Q: What surface does this nanobody cover on its target, a DUF4166 domain-containing protein from Pseudomonadota?

Target sequence: MTQSASLFQQAMGEEFGRLDAVLQRFHRLQGEHELEGRVQTGAPRTLLARLLGLALGTPRTAVEGEIHFELQASPDAETWTRIFPEQVMRSSMHLHQGGLVERLGPARLCFALRAVDGRLHMRLQRLYFLGIPCPGWLAPRIVAEETGVGQRLQFHIEAAVPLIGVVASYRGHLRLPEEKK

Starting nanobody: DVQLVESGGGSVQAGGSLRLSCAASGKNFIIEKMGWFRQAPGKEREGVAAGRAATGKTYYADSVKGRFTVSLDNAENTVYLQMNSLKPEDTALYYCAAIAKVFLPGGFHIWQLYWGQGTQVTVSS

Predicted structure:
């Protein structure tokens, strides 16, 4: 019997089952969903990081408040819209050669996904900016983790580019409804 | 490049009604979603209601469901909030917000969140 696997199930294979239950539930969602939570954002400290953040939609102010999250998911692609208190960040994801590719404004980020102690870790493998491969010495250092606590998906993202500084900094959680669909 | 202009605020007695409107203007944009937030003194800003341009789908906070109606006029890039059965706890500064796709030189786009200046709604007992 064949069932449609979610994008993350396909990208992770057997590792998907090692994620915390709330993470599995989140990453199995199909169709349109809206979630809410709380977030704390950090601001970039350099002008160039601010300009890059504008192009990418990453947080450009340090605030604490509500986050609204919109999901459009199919087995072939997911669109994530993160509505921060002062910013909106929209990205889309698809598979390419078995790896997860995220498009975020002019950037395409290729990730390897792993489950570590039930947590989701996303490790950057390649980056293209305006179609141009980013050289390794300029590649950002990325912390991208999701953790399950109760009915909450906790997230922690930090991205810093050498010589430019922090371009994205936010952490918080999304609440999943207790009722199944 | 996108500006939001609210109108329609004011004072009203409990049980009354008000209608807020907010028009988006500017160049090289398409509205995806428009809605309303509010902030009472000493409290955090909270979402009230929103409408999605492409589908017409609407969203409401639990505290206003059944009393407030949001509608979106895509041709005029204008969102409305009809507020009925107003209560003193609805007193707040109401902000219009919009998510827009903004087209840039070079044939690509970005997503931006825009805020209005806010319009005061006061509901007296």
């Amino acid at each position: 019997m064949t069932q449609s696997a979610s994008l993350f199930q396909q990208a992770m294979g057997e590792e998907f089952g090692r994620l915390d239950a709330v993470l599995q539930r989140f990453h199995r969602l199909q169709g349109e969903h809206e979630l809410e939570g709380r977030v704390q954002t950090g601001a970039p400290r350099t002008l160039l990081a601010r300009l890059l953040g504008l192009a990418l939609g990453t947080p450009r102010t340090a605030v604490e408040g509500e986050i609204h999250f919109e999901l459009q998911a199919s087995p072939d692609a997911e669109t994530w819209t993160r509505i921060f208190p002062e910013q909106v960040m929209r990205s889309s994801m698809h598979l390419h050669q078995g790896g997860l590719v995220e498009r975020l404004g002019p950037a395409r980020l290729c990730f390897a996904l792993r489950a570590v102690d039930g947590r989701l870790h996303m490790r950057l493998q390649r980056l293209y900016f305006l179609g141009i491969p980013c050289p390794g010495w300029l590649a950002p250092r990325i912390v991208a983790e999701e953790t399950g606590v109760g009915q909450r998906l906790q997230f922690h993202i930090e991205a810093a580019v050498p010589l430019i500084g922090v371009v994205a900094s936010y952490r918080g959680h999304l609440r999943l409804p207790e009722e199944k669909k | 490049d996108v500006q939001l202009v609210e109108s329609g605020g004011g004072s009203v007695q409990a049980g009354g009604s008000l209608r807020l409107s907010c028009a988006a203007s500017g160049k090289n944009f398409i509205i995806e979603k428009m809605g309303w937030f509010r902030q009472a003194p000493g409290k955090e800003r909270e979402g009230v209601a929103a409408g999605r341009a492409a589908t017409g789908k609407t969203y409401y906070a639990d505290s206003v469901k059944g009393r407030f109606t949001v509608s979106l006029d895509n041709a005029e890039n204008t969102v409305y909030l009809q507020m009925n059965s107003l209560k003193p706890e609805d007193t707040a500064l109401y902000y219009c917000a919009a998510i827009a796709k903004v087209f840039l030189p070079g044939g690509f786009h970005i997503w931006q969140l825009y805020w209005g200046q806010g319009t005061q709604v006061t509901v007296s007992s």

A: It covers strands bearing charged residues and a hydrophobic patch at I83 and V88, along with the loop between those two and the edge of a helix. The nanobody's K33 and R52 form salt bridges with target E70, while its E32, E44 and R45 pair with target R90, R38 and E86. Its CDR3 lies against the patch and the helix. Numbering runs sequentially along each chain, without an antibody scheme. All structures and binding changes here are computed predictions, not measurements.

Q: True or false: the mutant with I99V and I110P, both in CDR3, is predicted to bind less tightly than the starting design.

A: True, far less tightly. I99 rests on target I83 and V88, and I110 on target A55, but the mutant has no reliable pose. Valine may underfill the patch and proline may distort the loop; their effects cannot be separated here.

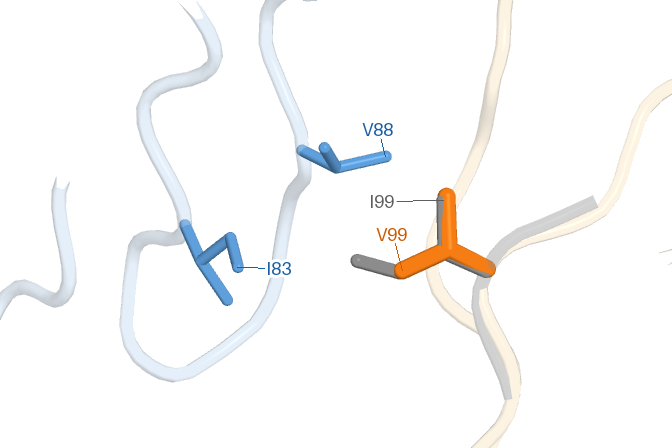
I99V near target I83 and V88, overlaid on the earlier pose, with the old side chain gray, the new one orange and target residues blue. Throughout, dashed lines are the polar contacts of just the one model drawn; the text goes by what most predictions agree on, which may be fewer bonds.

Q: Does the mutant with K33Q in CDR1 and R52K in CDR2 retain less predicted affinity than the starting design?

A: Yes, much less. Both original residues pair with target E70, and no convincing complex emerges after the swap. Removing one charge while shortening the other's reach may weaken that attachment too much in this setting.

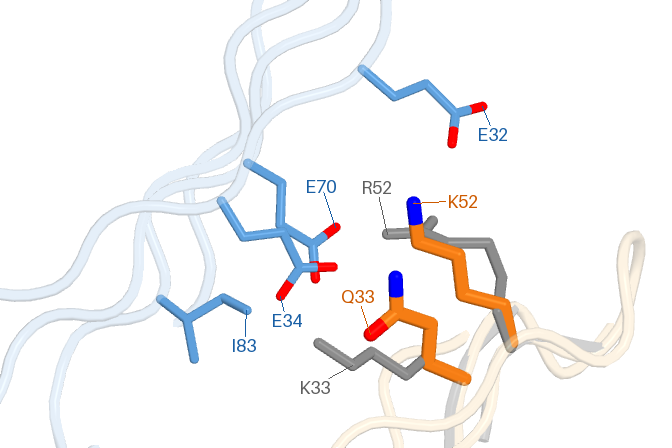
K33Q and R52K overlaid on the earlier pose, with target E32, E34, E70 and I83.

Q: Describe the change in predicted affinity from L113K in CDR3.

A: It holds about steady. Leucine touches target E86, Q87 and V88. Lysine lies along I83, P85, E86 and Q87 and hydrogen-bonds to the F84 backbone. The nanobody's W111 picks up target V88, and its W115 bonds to the P85 backbone. The new contacts bring no clear benefit, so the starting design remains the current lead.

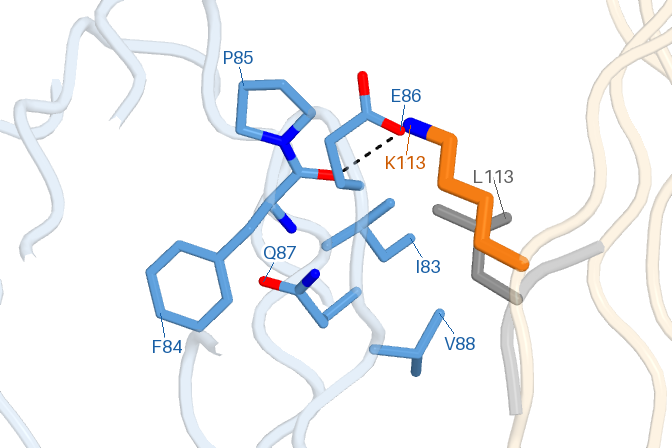
L113K beside target residues I83 through V88.

Q: True or false: L113Y gives weaker predicted binding than the current lead.

A: True, by a wide margin. Leucine's packing on target E86, Q87 and V88 gives way to an uncertain pose. A broad, rigid ring may fit poorly against this loop.

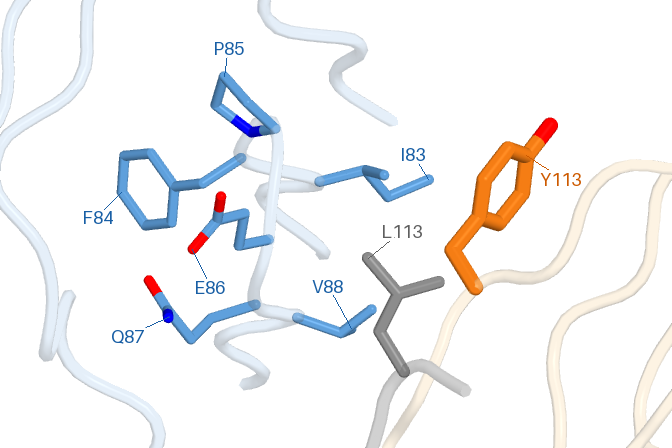
L113Y with the target segment from I83 to V88.

Q: Does the I99Q mutant retain less predicted affinity?

A: Yes, far less, and it cannot be placed with confidence. Isoleucine covers target I83 and V88, where a polar amide is probably a poor partner for the hydrocarbon side chains.

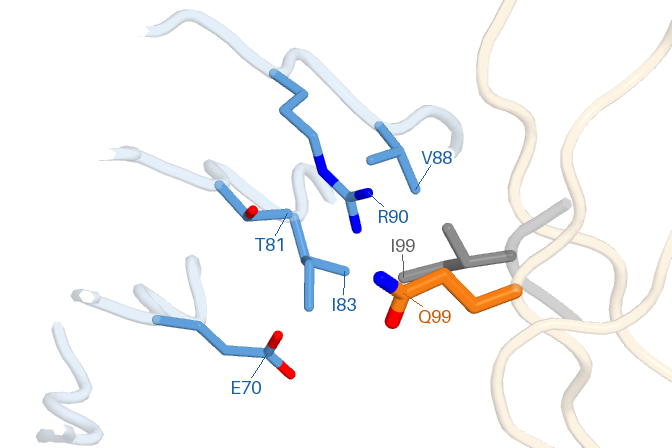
I99Q among target E70, T81, I83, V88 and R90.

Q: What does L113F do to predicted affinity?

A: It falls steeply, and no dependable pose replaces leucine's hold on target E86, Q87 and V88. Phenylalanine lacks tyrosine's hydroxyl yet fares similarly, which points to the ring as the likely problem.

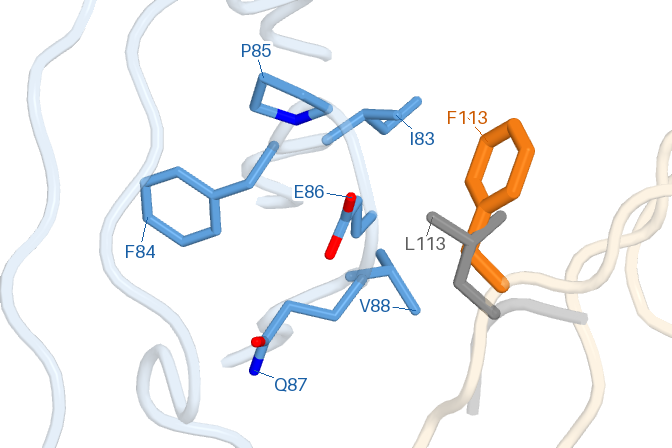
L113F next to target I83 through V88.

Q: True or false: combining R52K and L113K weakens predicted binding.

A: False; modelled binding is tighter. Where R52 pairs with target E70, K52 bridges both E34 and E70. K113 trades leucine's contacts for packing on target I83 and a hydrogen bond to the F84 backbone. The nanobody's W111 gains target V88, its Q112 bonds to R60, and its W115 bonds to the P85 backbone. Since L113K alone makes little difference, R52K appears to help in its company, though R52K is not tested by itself. Both edits carry forward in the current lead.

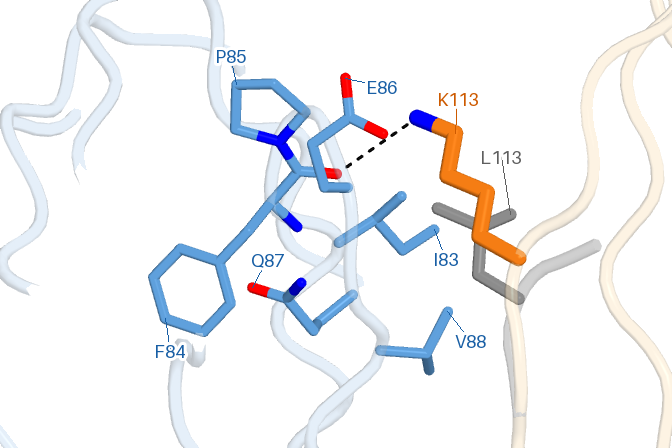
L113K in the double mutant, beside target I83 through V88.

Q: Does the T55S mutant, edited in CDR2, retain less predicted affinity than the current lead?

A: No, about the same. Neither threonine nor serine keeps a stable contact with the target, so losing a methyl group probably matters little. The nanobody's K113 adds packing on target E86, but the edit is not kept.

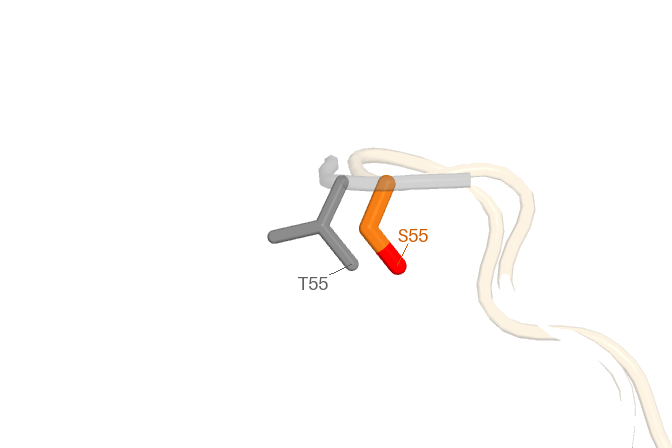
T55S, with no target residue near enough to be drawn.

Q: Describe the predicted effect of Y59R, also in CDR2.

A: Predicted affinity rises. Tyrosine lies against target E34 and hydrogen-bonds to it. Arginine keeps the packing and forms salt bridges with E34 and E36, while the nanobody's K113 gains contact with target P85. A long, positive side chain plausibly suits this acidic stretch. Y59R joins the current lead.

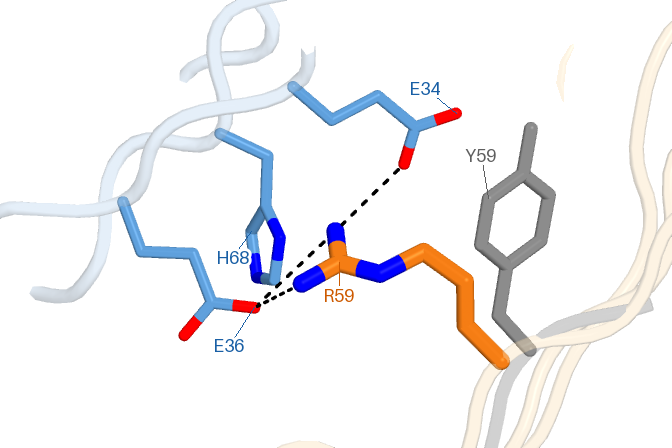
Y59R with target E34, E36 and H68.

Q: True or false: the I110V mutant is predicted to bind less tightly than the current lead.

A: False; modelled binding is roughly equal. Isoleucine now sits against target L54, whereas the shorter valine only grazes L54 and A55. The nanobody's W111 also leaves target V88. A snug fit at the helix seems dispensable, and the current lead stands.

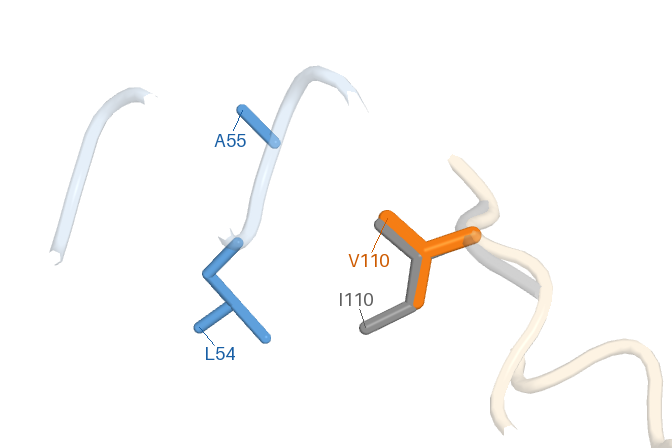
I110V near target L54 and A55.

Q: Does the I110L mutant retain less predicted affinity?

A: No, much the same. Leucine extends the contact from target L54 to A55 as well, but the nanobody's W111 loses target V88 and its Q112 loses the bond to R60. These shifts may cancel, and I110 stays.

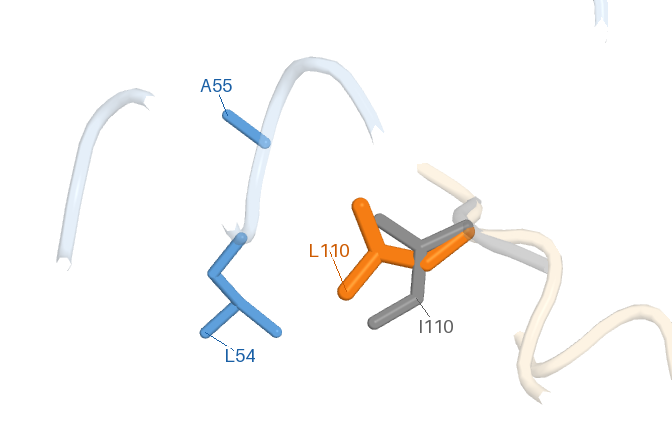
I110L against target L54 and A55.

Q: How does predicted affinity respond to I110D?

A: It drops sharply. The packing on target L54 is replaced by no trustworthy arrangement. Given that valine and leucine are tolerated, the likely cost is putting a charge against a nonpolar helix surface.

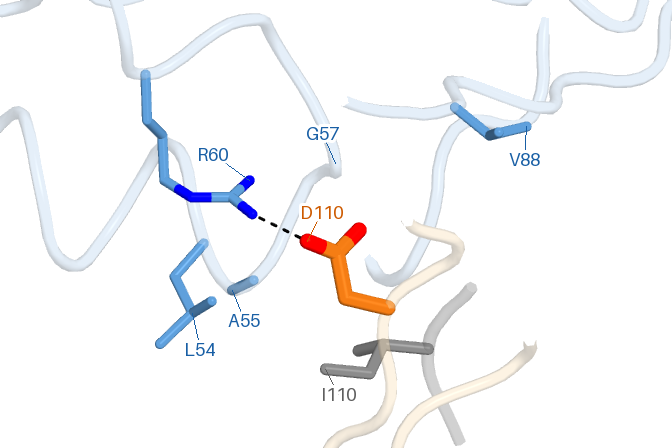
I110D with target L54, A55, G57, R60 and V88.

Q: True or false: K33P loosens predicted binding.

A: True, greatly. Lysine forms a salt bridge with target E70, while the proline mutant has no well-defined pose. Proline cannot donate a hydrogen bond to the glutamate and may also disturb the nanobody's backbone.

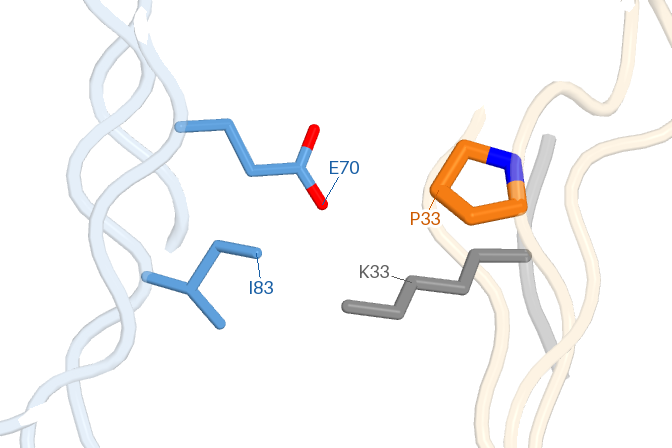
K33P near target E70 and I83.

Q: Does the K113Q mutant retain less predicted affinity than the current lead?

A: Yes, far less. Lysine runs along target I83, P85, E86 and Q87 and bonds to the F84 backbone; glutamine merely brushes I83, F84, P85 and V88. The nanobody's W115 loses its bond to P85, its R59 loses target E36, and its K52 swaps target E70 for target E32. Glutamine may offer too little hydrocarbon to pack as leucine or lysine does, letting the interface shift.

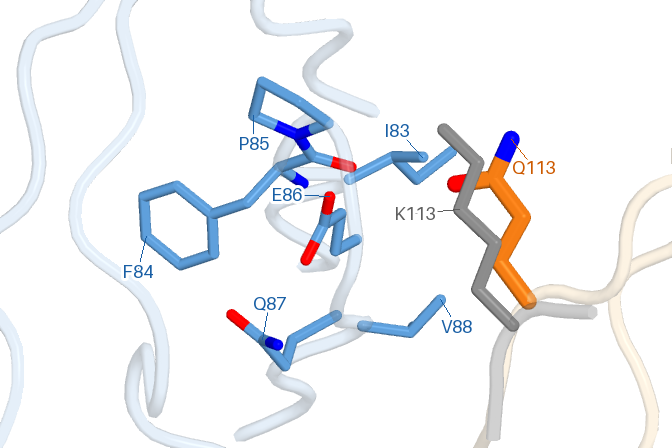
K113Q alongside target I83 through V88.

Q: Describe the change in predicted affinity from I99L.

A: It falls a long way. Isoleucine touches both target I83 and V88, but leucine keeps only V88. The nanobody's K52 again moves from target E70 to target E32, its K33 picks up E34, its Q112 loses R60 and its K113 loses P85. The two side chains are isomers, so shape appears to matter here as well as hydrophobicity.

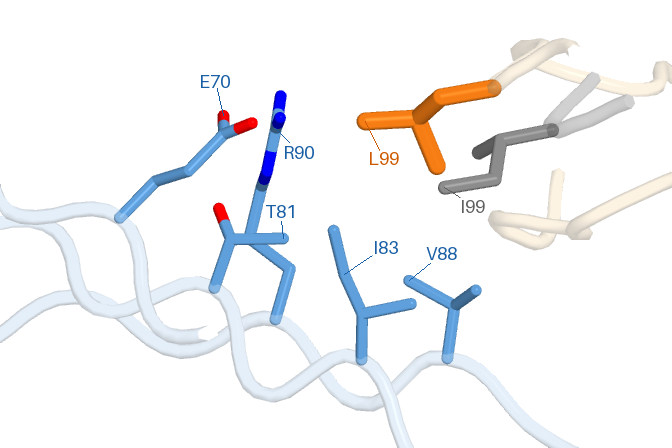
I99L with target E70, T81, I83, V88 and R90.

Q: True or false: adding K33Q to the current lead makes predicted binding weaker.

A: False; it is predicted to be tighter, and the edit is kept. The salt bridge to target E70 becomes a hydrogen bond. The nanobody's R59 gives up its bridges to target E34 and E36 and settles against H68. These contacts do not readily explain the gain. K33Q with R52K fares badly in the starting design, so the surrounding sequence, now including R59 and K113, seems to decide the result.

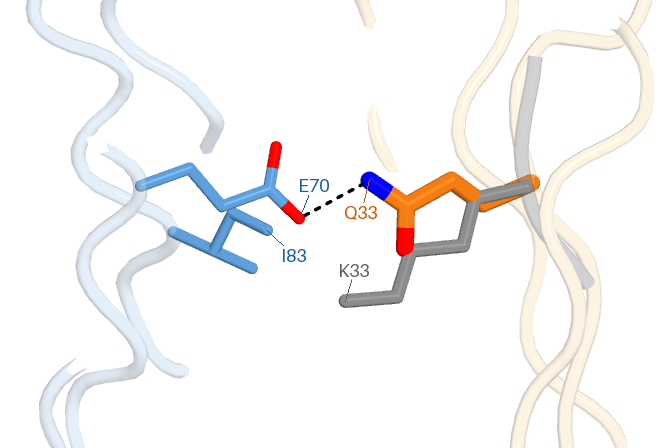
K33Q beside target E70 and I83.

Q: Which design is best overall?

A: The one carrying K33Q, R52K, Y59R and L113K. Its interface is confidently modelled, and its predicted binding is far stronger than at the start.

Final nanobody: DVQLVESGGGSVQAGGSLRLSCAASGKNFIIEQMGWFRQAPGKEREGVAAGKAATGKTRYADSVKGRFTVSLDNAENTVYLQMNSLKPEDTALYYCAAIAKVFLPGGFHIWQKYWGQGTQVTVSS

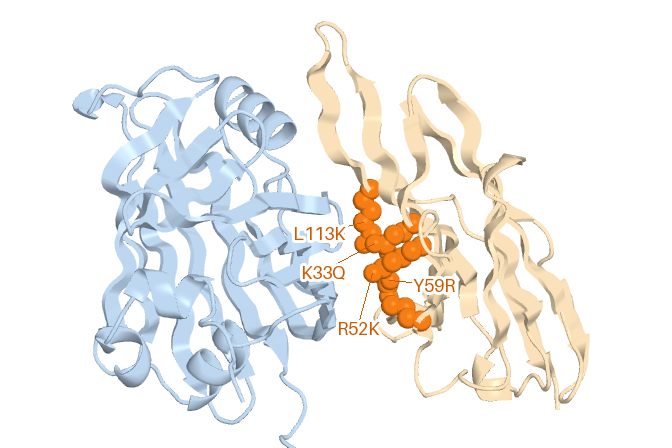
The whole final complex, with the target pale blue, the nanobody pale orange and side chains that differ from the start as orange spheres.

Q: What does this target want from a binder?

A: The predictions favor isoleucine at nanobody position 99, covering target I83 and V88; glutamine and even leucine cost heavily. At 113 they favor lysine, which follows the target loop and bonds to its backbone. Leucine is comparable in the starting design, but aromatic rings and glutamine are best avoided. Position 110, facing target L54, accepts isoleucine, valine or leucine, but not aspartate.

Around target E34 and E70, the favored combination is lysine at 52, arginine at 59 and glutamine at 33, where proline should be avoided. More positive charge is not always preferred, and these choices depend on the rest of the design.

The nanobody's E32, E44 and R45 supply further salt bridges, W111 packs on target R90, Q112 bonds to R60, and W115 bonds to P85 and E86. None of these nanobody positions is varied, so their preferences remain open.